# A nanobody against a Rhodococcus YbaB/EbfC protein

The starting design is a nanobody whose CDR3 loop lies along a strand and against a helix of its target, a YbaB/EbfC DNA-binding family protein from Rhodococcus.

Target: MNSGHQMDLVVERATGMANHLEDALHNLTRARARVTHESGLVSVEVDENGGMSGLWITESIAHVDSRELAAMITATAARAAQMVADRRERILASLQAAFTD

Starting nanobody: QVQLQESGGGLVQAGGSLRLSCTTSGFTLSKYTMSWFRQAPGEEREFVGAIIWSVGYTDYADSVKGRFTISRDNAKNTFYLQMNSLKTEDTAVYYCAKAKGLSIVTLADYYQYWGQGTQVTVSS

A model of the two together, with the target as the first chain:
């Protein structure tokens, strides 16, 4: 007389997996990252695909060499894009773990 | 060993104020970026604000800008979140977090150490 109990366990497990998929999809499609350089002078925002969606530079850059500023922008943008990529990888790994358990 | 402990949460009426504290140990605060995050039921952790300690730069989520202020006290190894003009949508568990690097990062995934959280409930 375990078939009803067994079916309940299967349904419960399937519901949990569906919830994990739904959460992962939500997080993958809505992730944004904003990174502010440690100097506080430059901030870059990227969308969930790593594309730049914003750039802010403070007025306090008056004495910053233009090559140094360009390097800050480049490094901050690269870091923001990497963080979105790393987040995507972690979300996918979490899904894999949920399905292999 | 790195430890973070939040305090100062509670129940407050809309329009009211609270000050949260994050007491730290096991690291030198002056070399790090510290952040506040919050989590409402059914939501992921949301960036609230951060400070780059070495230069004193602060940044805030748009939803709290102008209402929330981060400050620090070197002597007490504590940093604070002053929350003014509280709204019901500010209801959440508030966490302080320590970044591994020096940049402000708005993704919770990049924070290595977290406090246990303190509940803030804003009633209408």
């Amino acid at each position: 007389m375990n078939s009803g109990h067994q079916m309940d366990l299967v349904v419960e497990r399937a519901t949990g997996m569906a919830n994990h998929l739904e959460d992962a999809l939500h997080n993958l499609t809505r992730a944004r990252a904003r990174v502010t350089h440690e100097s506080g002078l430059v901030s870059v925002e990227v969308d969930e695909n790593g594309g730049m969606s914003g750039l802010w530079i403070t007025e306090s850059i008056a004495h910053v060499d233009s090559r140094e500023l360009a390097a800050m922008i480049t490094a901050t943008a690269a870091r923001a894009a990497q963080m979105v990529a790393d987040r995507r990888e972690r979300i996918l790994a979490s899904l894999q773990a949920a399905f292999t358990d | 060993q790195v430890q973070l402990q939040e305090s100062g949460g509670g129940l407050v009426q809309a329009g009211g104020s609270l000050r949260l504290s994050c007491t730290t140990s096991g690291f030198t605060l002056s070399k790090y970026t510290m952040s506040w995050f919050r989590q409402a039921p059914g939501e992921e952790r949301e960036f609230v604000g951060a400070i780059i300690w070495s230069v004193g730069y602060t940044d805030y989520a748009d939803s709290v800008k102008g209402r929330f202020t981060i400050s620090r006290d070197n002597a007490k190894n504590t940093f604070y979140l002053q929350m003014n003009s509280l709204k019901t949508e500010d209801t959440a568990v508030y966490y302080c977090a320590k970044a591994k690097g020096l940049s402000i990062v708005t993704l919770a995934d990049y924070y290595q150490y977290w406090g246990q959280g303190t509940q803030v409930t804003v009633s209408s």

Binder Ile104 and Thr106 pair backbone to backbone with target Thr36 and Arg34, while binder Val105, Leu107 and Tyr110 gather around target Met83. CDR2 and the framework add packing and salt bridges.

Numbering is sequential along each chain, not by an antibody scheme, and mutations are always in the binder. All structures and changes in binding here are predictions, with nothing measured.

## Ile104Val

What does shortening Ile104 to valine do? Predicted affinity is about the same. Both residues pair with and rest against target Thr36, so the extra carbon seems dispensable. Ile104 stays.

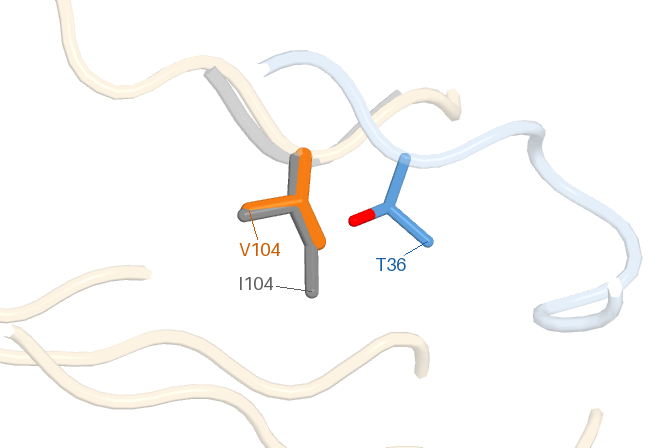
Ile104Val beside target Thr36, with the old side chain gray, the new orange and target residues blue. Only one of the repeated predictions is pictured each time, with dashes for its possible hydrogen bonds; the text goes by what most predictions agree on, which may be fewer bonds.

## Asp59Leu

How does Asp59Leu in CDR2 fare? Predicted affinity falls. Aspartate forms a salt bridge with target Arg34, which leucine cannot, perhaps explaining why the variant has no reliable placement.

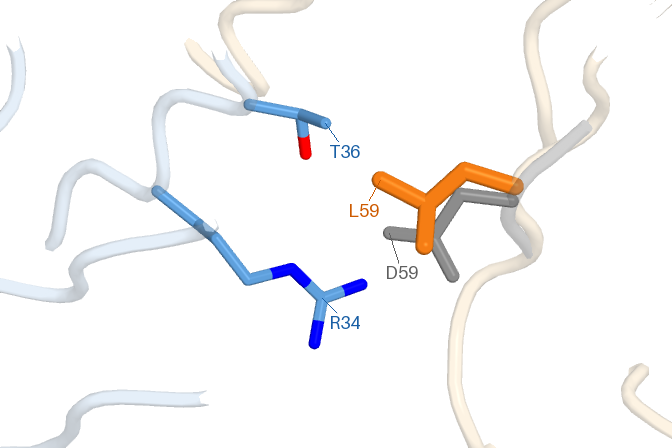
Asp59Leu overlaid on the earlier pose, with target Arg34 and Thr36.

## Ser103Glu

What follows from Ser103Glu in CDR3? It is computed to be favorable. Serine only grazes the target, whereas glutamate lies against target Val35 and forms a salt bridge with Arg79, so reach and charge probably both help. This becomes the best design so far.

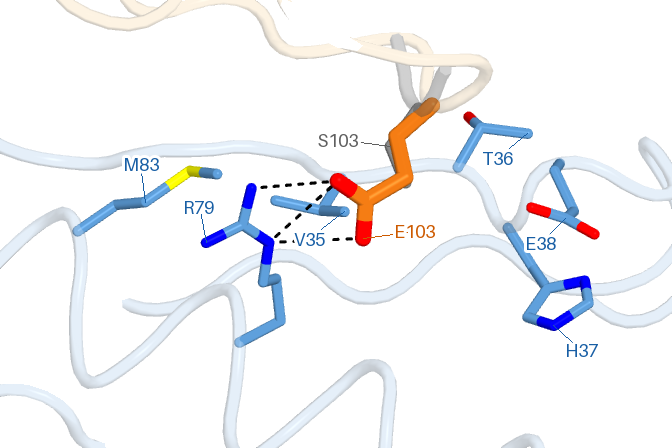
Ser103Glu near target Val35, Glu38 and Arg79.

## Val55Ile and Tyr57Phe

What if CDR2 takes Val55Ile and Tyr57Phe? Predicted affinity rises, and both are carried forward. Residue 55 goes from brushing target Glu38 to resting on Ser39, while ring 57 keeps target Gly40 but leaves Thr36. Binder Asp62 replaces Asp59 as the partner of target Arg34. A snugger fit on the target loop is plausible, but neither mutation is isolated.

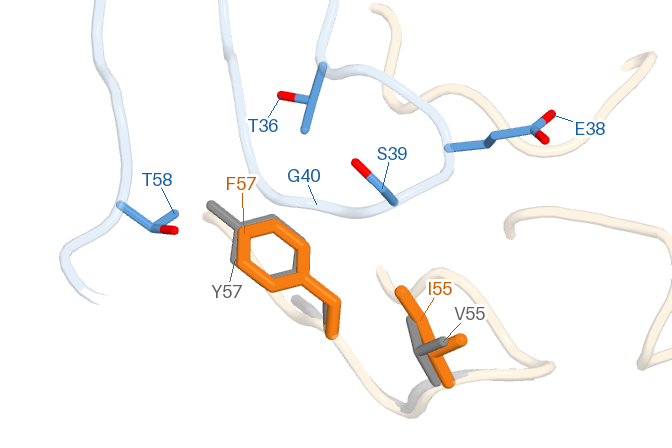
Val55Ile and Tyr57Phe near target Thr36, Glu38, Ser39 and Gly40.

## Leu102His, Ile104Ser and Asp109Tyr

How does CDR3 respond to Leu102His, Ile104Ser and Asp109Tyr? Predicted affinity is far lower. His102 adds a hydrogen bond to target Glu38, but Ser104 keeps only its backbone bond to target Thr36. Tyr109 trades salt bridges with target Arg87 and Arg90 for packing against Arg90. Together, the losses may outweigh the gain.

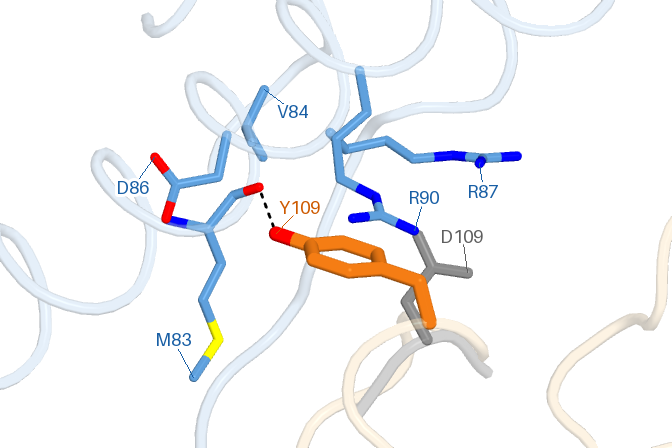
Asp109Tyr near target Met83, Arg87 and Arg90.

## Thr106Met and Asp109Glu

What comes of pairing Thr106Met with Asp109Glu? The variant is expected to be a much weaker binder. Glu109 keeps the salt bridges, but Met106 lacks threonine's side-chain hydrogen bond to the backbone of target Arg34, and binder Asp62 lets go of that arginine. A loosened hold on the strand may be responsible.

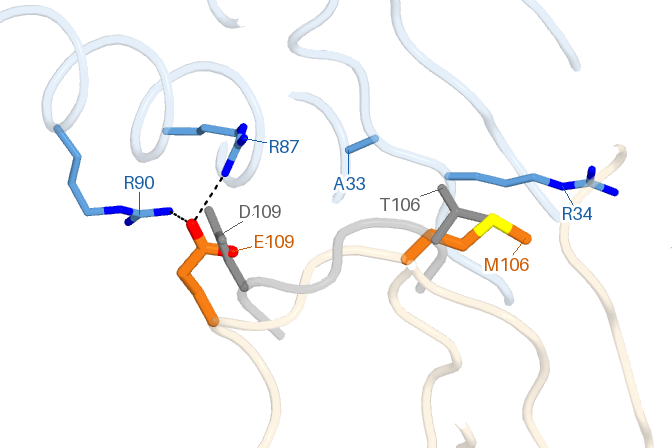
Thr106Met and Asp109Glu with target Arg34, Arg87 and Arg90.

## Ile55Glu, Ile104Trp and Tyr110His

Where do Ile55Glu, Ile104Trp and Tyr110His lead? Predicted affinity falls sharply. The original residues touch target Ser39, Thr36 and Met83 respectively. No dependable pose emerges, and the effects of added charge, bulk and polarity cannot be separated.

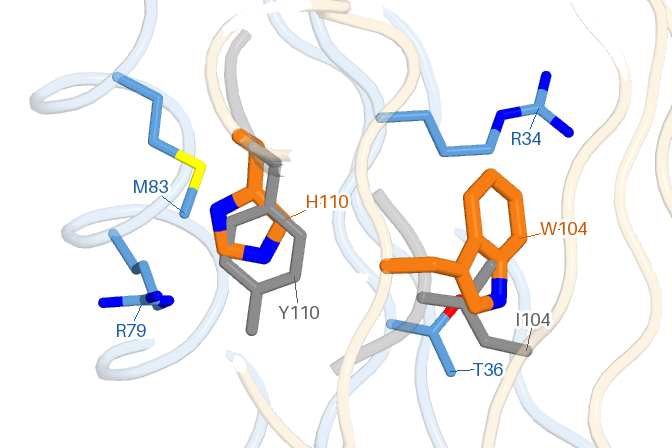
Ile104Trp and Tyr110His near target Thr36, Arg79 and Met83.

## Leu107Asp

What does Leu107Asp do in CDR3? It is computed to be strongly unfavorable. Leucine nestles among target Ala33, Met83 and Arg87, whereas the variant finds no convincing position. Burying a carboxylate there probably costs more than the nearby arginine repays.

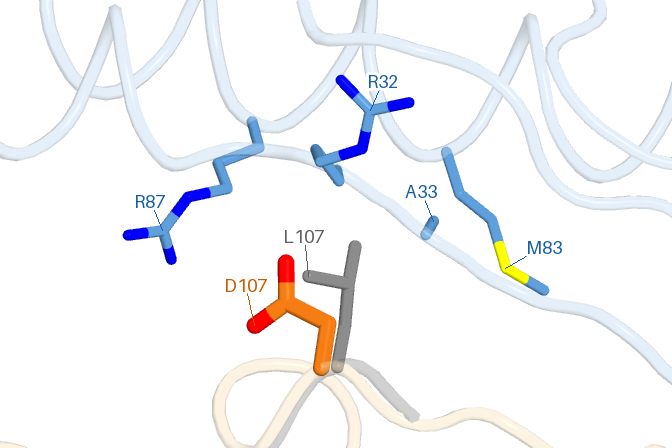
Leu107Asp overlaid on the earlier pose, with target Ala33, Met83 and Arg87.

## Glu103Asn and Ile104Glu

Suppose Glu103Asn and Ile104Glu move the charge one place along? Predicted affinity is much lower. The pose is uncertain, but asparagine cannot keep the salt bridge to target Arg79, and glutamate may suit target Thr36 less than isoleucine does.

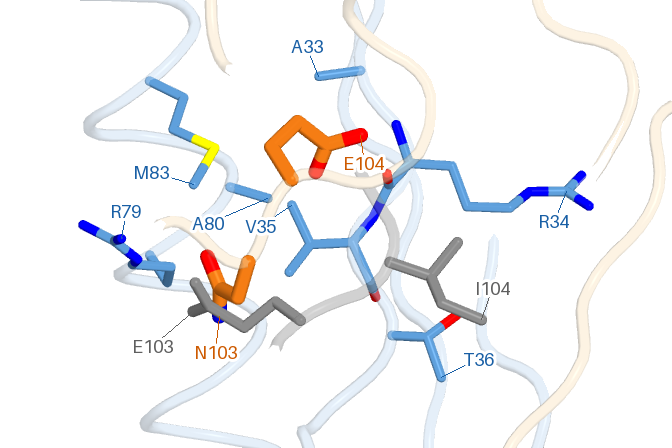
Glu103Asn and Ile104Glu overlaid on the earlier pose, with target Val35, Thr36 and Arg79.

## Glu103Phe and Leu107Phe

How do the rings of Glu103Phe and Leu107Phe fare? A far weaker binder is expected, with no trustworthy pose. Phe103 removes the charge facing target Arg79, and Phe107 may crowd leucine's place beside target Ala33 and Met83.

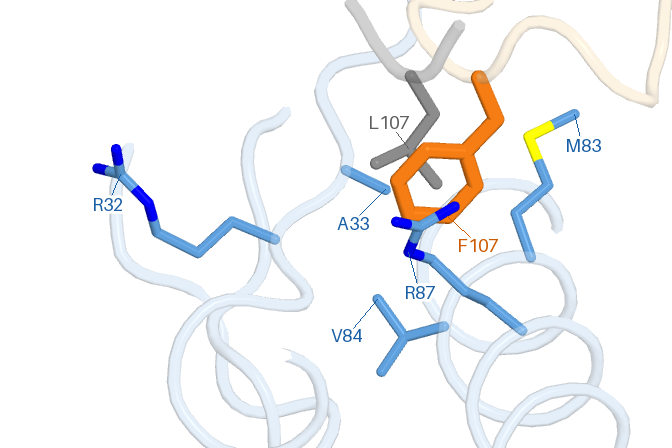
Leu107Phe near target Ala33, Met83 and Arg87.

## Phe57His, Ile104Leu and Tyr110Val

What results from Phe57His, Ile104Leu and Tyr110Val? Predicted affinity hardly moves, and none is kept. His57 still meets target Gly40, and Val110 target Met83. Leu104 loses packing against target Thr36 but keeps the backbone bond, while binder Asp59 regains target Arg34. Small effects may cancel.

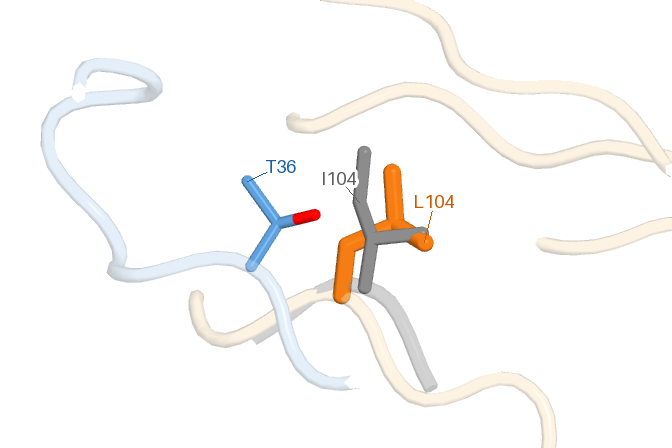
Ile104Leu beside target Thr36.

## Phe57Asn, Glu103Tyr and Thr106Tyr

What about Phe57Asn, Glu103Tyr and Thr106Tyr? The set is computed to be highly unfavorable and cannot be placed with confidence. It removes the ring on target Gly40, the charge facing Arg79 and the small hydroxyl side chain at Arg34, any of which could matter.

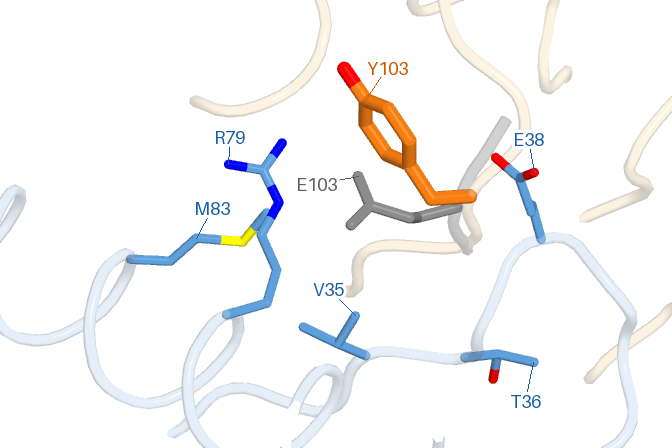
Glu103Tyr overlaid on the earlier pose, with target Val35 and Arg79.

## Val105Phe and Tyr110Ala

What happens when Val105Phe and Tyr110Ala redistribute bulk? Predicted affinity falls steeply. Both original residues touch target Met83, and valine also meets target Val35. Crowding at 105 and a gap at 110 are possible, though no clear pose confirms either.

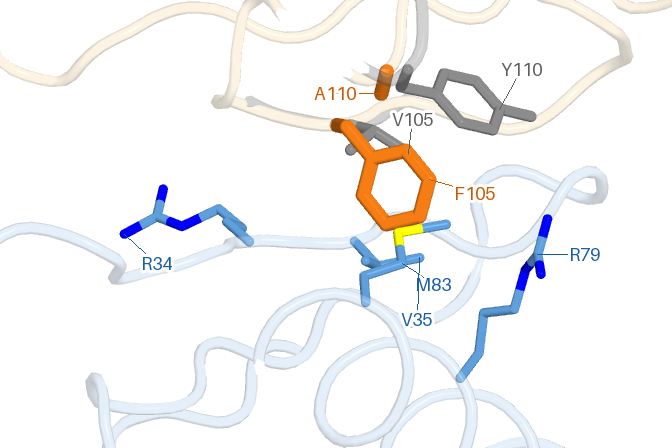
Val105Phe and Tyr110Ala overlaid on the earlier pose, with target Val35 and Met83.

## Asp109Trp

How does Asp109Trp compare with the best design so far? It is computed to be roughly neutral, so aspartate stays. Tryptophan gives up the salt bridges but spreads over target Met83, Asp86, Arg87 and Arg90, hydrogen bonding to the Met83 backbone. Broad packing apparently substitutes for charge.

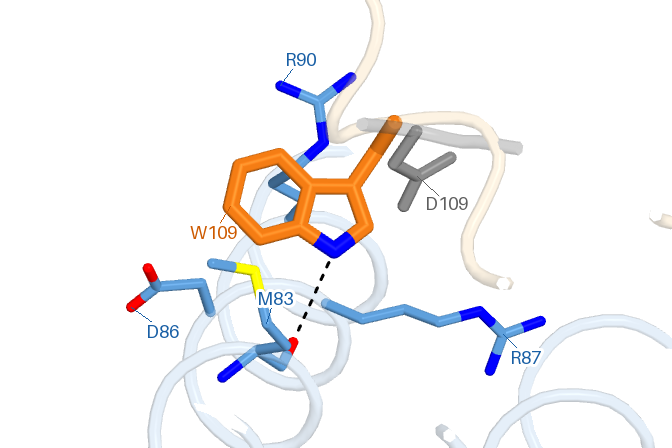
Asp109Trp with target Met83, Asp86, Arg87 and Arg90.

## Leu102Asn and Glu103Gly

What is the effect of Leu102Asn with Glu103Gly? Predicted affinity is lower. Asn102 keeps its contact with target Glu38 and adds hydrogen bonds to it and to target Arg79. That seemingly fails to cover Gly103's loss of the salt bridge and of packing against target Val35 and Arg79.

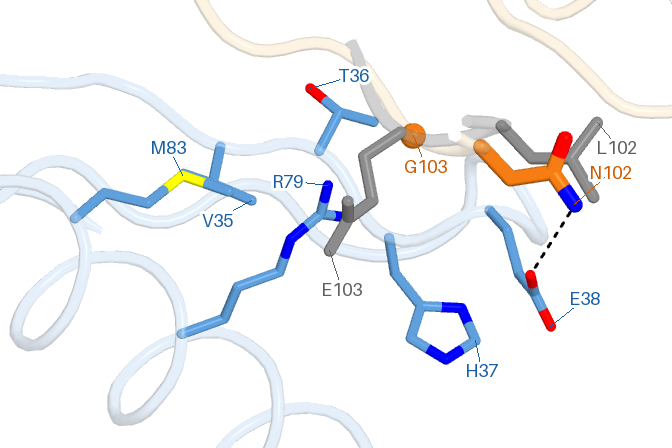
Leu102Asn and Glu103Gly near target Val35, Glu38 and Arg79.

## Ile52Leu

What does moving a methyl branch with Ile52Leu do in CDR2? The variant is expected to be a much weaker binder. Both isomers lean on target Glu38. Binder Asp62 loses its bridge to target Arg34, but the contacts do not readily explain so large a change.

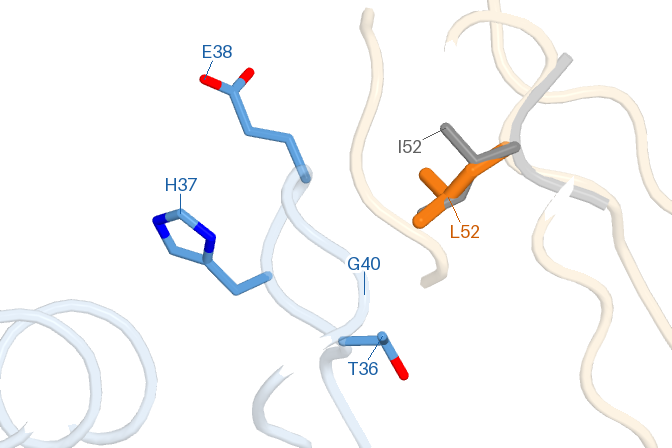
Ile52Leu near target Thr36, His37, Glu38 and Gly40.

## Glu103Asp

How does the shorter acid of Glu103Asp behave? Predicted affinity falls a long way. Aspartate still bridges to target Arg79 and gains a hydrogen bond to the backbone of target Glu38, but it sits close to that residue's negative charge. Repulsion is a likely cause.

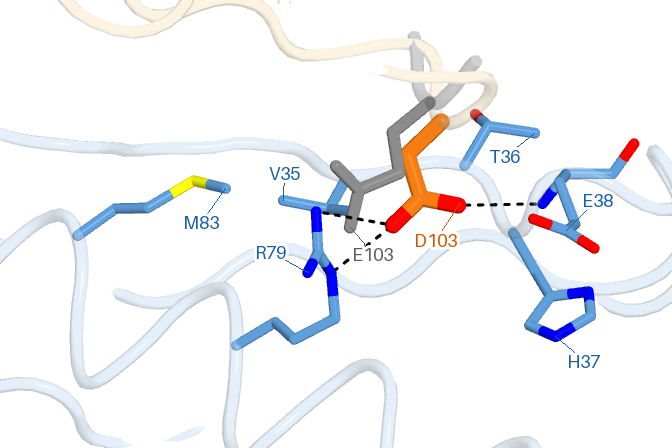
Glu103Asp with target Val35, His37, Glu38 and Arg79.

## Ser54Arg, Asp109Glu and Gln112Asp

What do Ser54Arg, Asp109Glu and Gln112Asp do together? Predicted affinity is higher, making this the best design so far. Glu109 keeps the bridges to target Arg87 and Arg90 and adds packing against Arg90. Residue 54, previously without a steady partner, just brushes target Glu38, and residue 112 has no lasting contact in either form. The packing may help, but no single mutation can be credited.

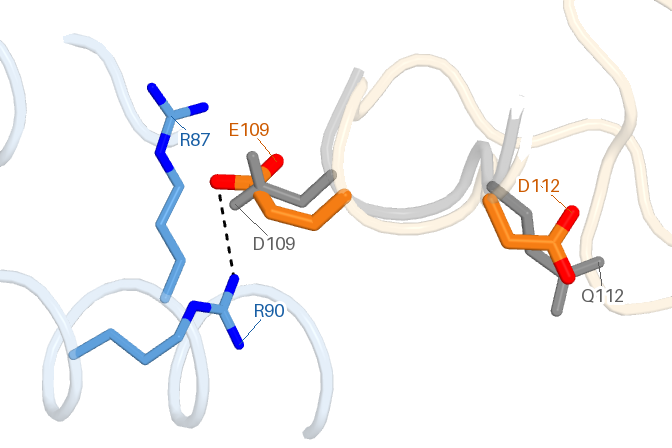
Asp109Glu and Gln112Asp, with target Arg87 and Arg90.

## Glu109Tyr and Tyr110Glu

What if Glu109Tyr and Tyr110Glu swap neighboring side chains? The exchange is computed to be very unfavorable. The nanobody sits differently, and neither residue holds a steady contact. Presumably the original order matches the acid to target Arg87 and Arg90 and the ring to Met83.

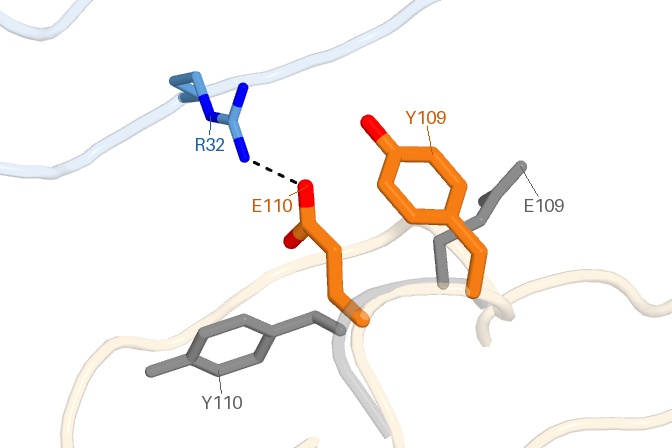
Glu109Tyr and Tyr110Glu with target Arg32, the old binder overlaid on the new pose.

## What this target wants from a binder

The best design overall carries Ser54Arg, Val55Ile, Tyr57Phe, Ser103Glu, Asp109Glu and Gln112Asp. Its interface is confidently modelled, and its predicted affinity is far higher than the starting design's.

Final nanobody: QVQLQESGGGLVQAGGSLRLSCTTSGFTLSKYTMSWFRQAPGEEREFVGAIIWRIGFTDYADSVKGRFTISRDNAKNTFYLQMNSLKTEDTAVYYCAKAKGLEIVTLAEYYDYWGQGTQVTVSS

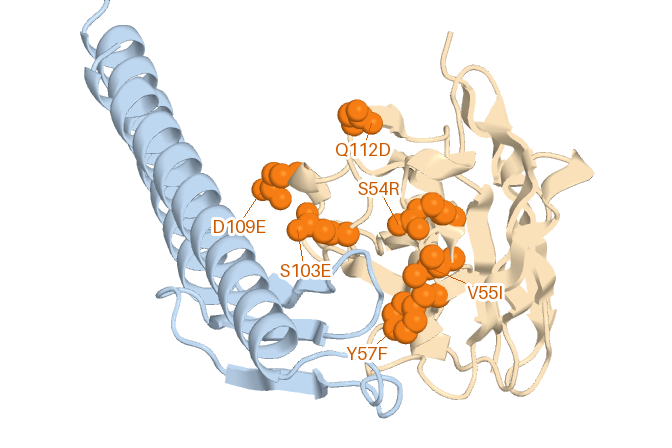
The final complex, with the target pale blue, the binder pale orange and side chains that differ from the start as orange spheres.

The predictions favor a CDR3 that pairs with the target strand through the backbones of binder 104 and 106. Isoleucine or valine suits 104, as does leucine in one combination, and threonine supplies an extra hydrogen bond at 106. Around target Met83, they favor nonpolar packing from binder Val105, Leu107 and residue 110. In CDR2, Ile52, Ile55 and Phe57 cover the target loop from Glu38 to Gly40.

They also favor acids facing the target's arginines: binder Asp59 or Asp62 for Arg34, Glu103 for Arg79, and an acid at 109 for Arg87 and Arg90, although tryptophan there does about as well as aspartate.

The single mutations predicted to weaken binding show what to avoid: aspartate at 103 or 107, and leucine at 52 or 59. Aromatic residues at 103 through 107 also look risky, though that evidence comes only from combined mutations.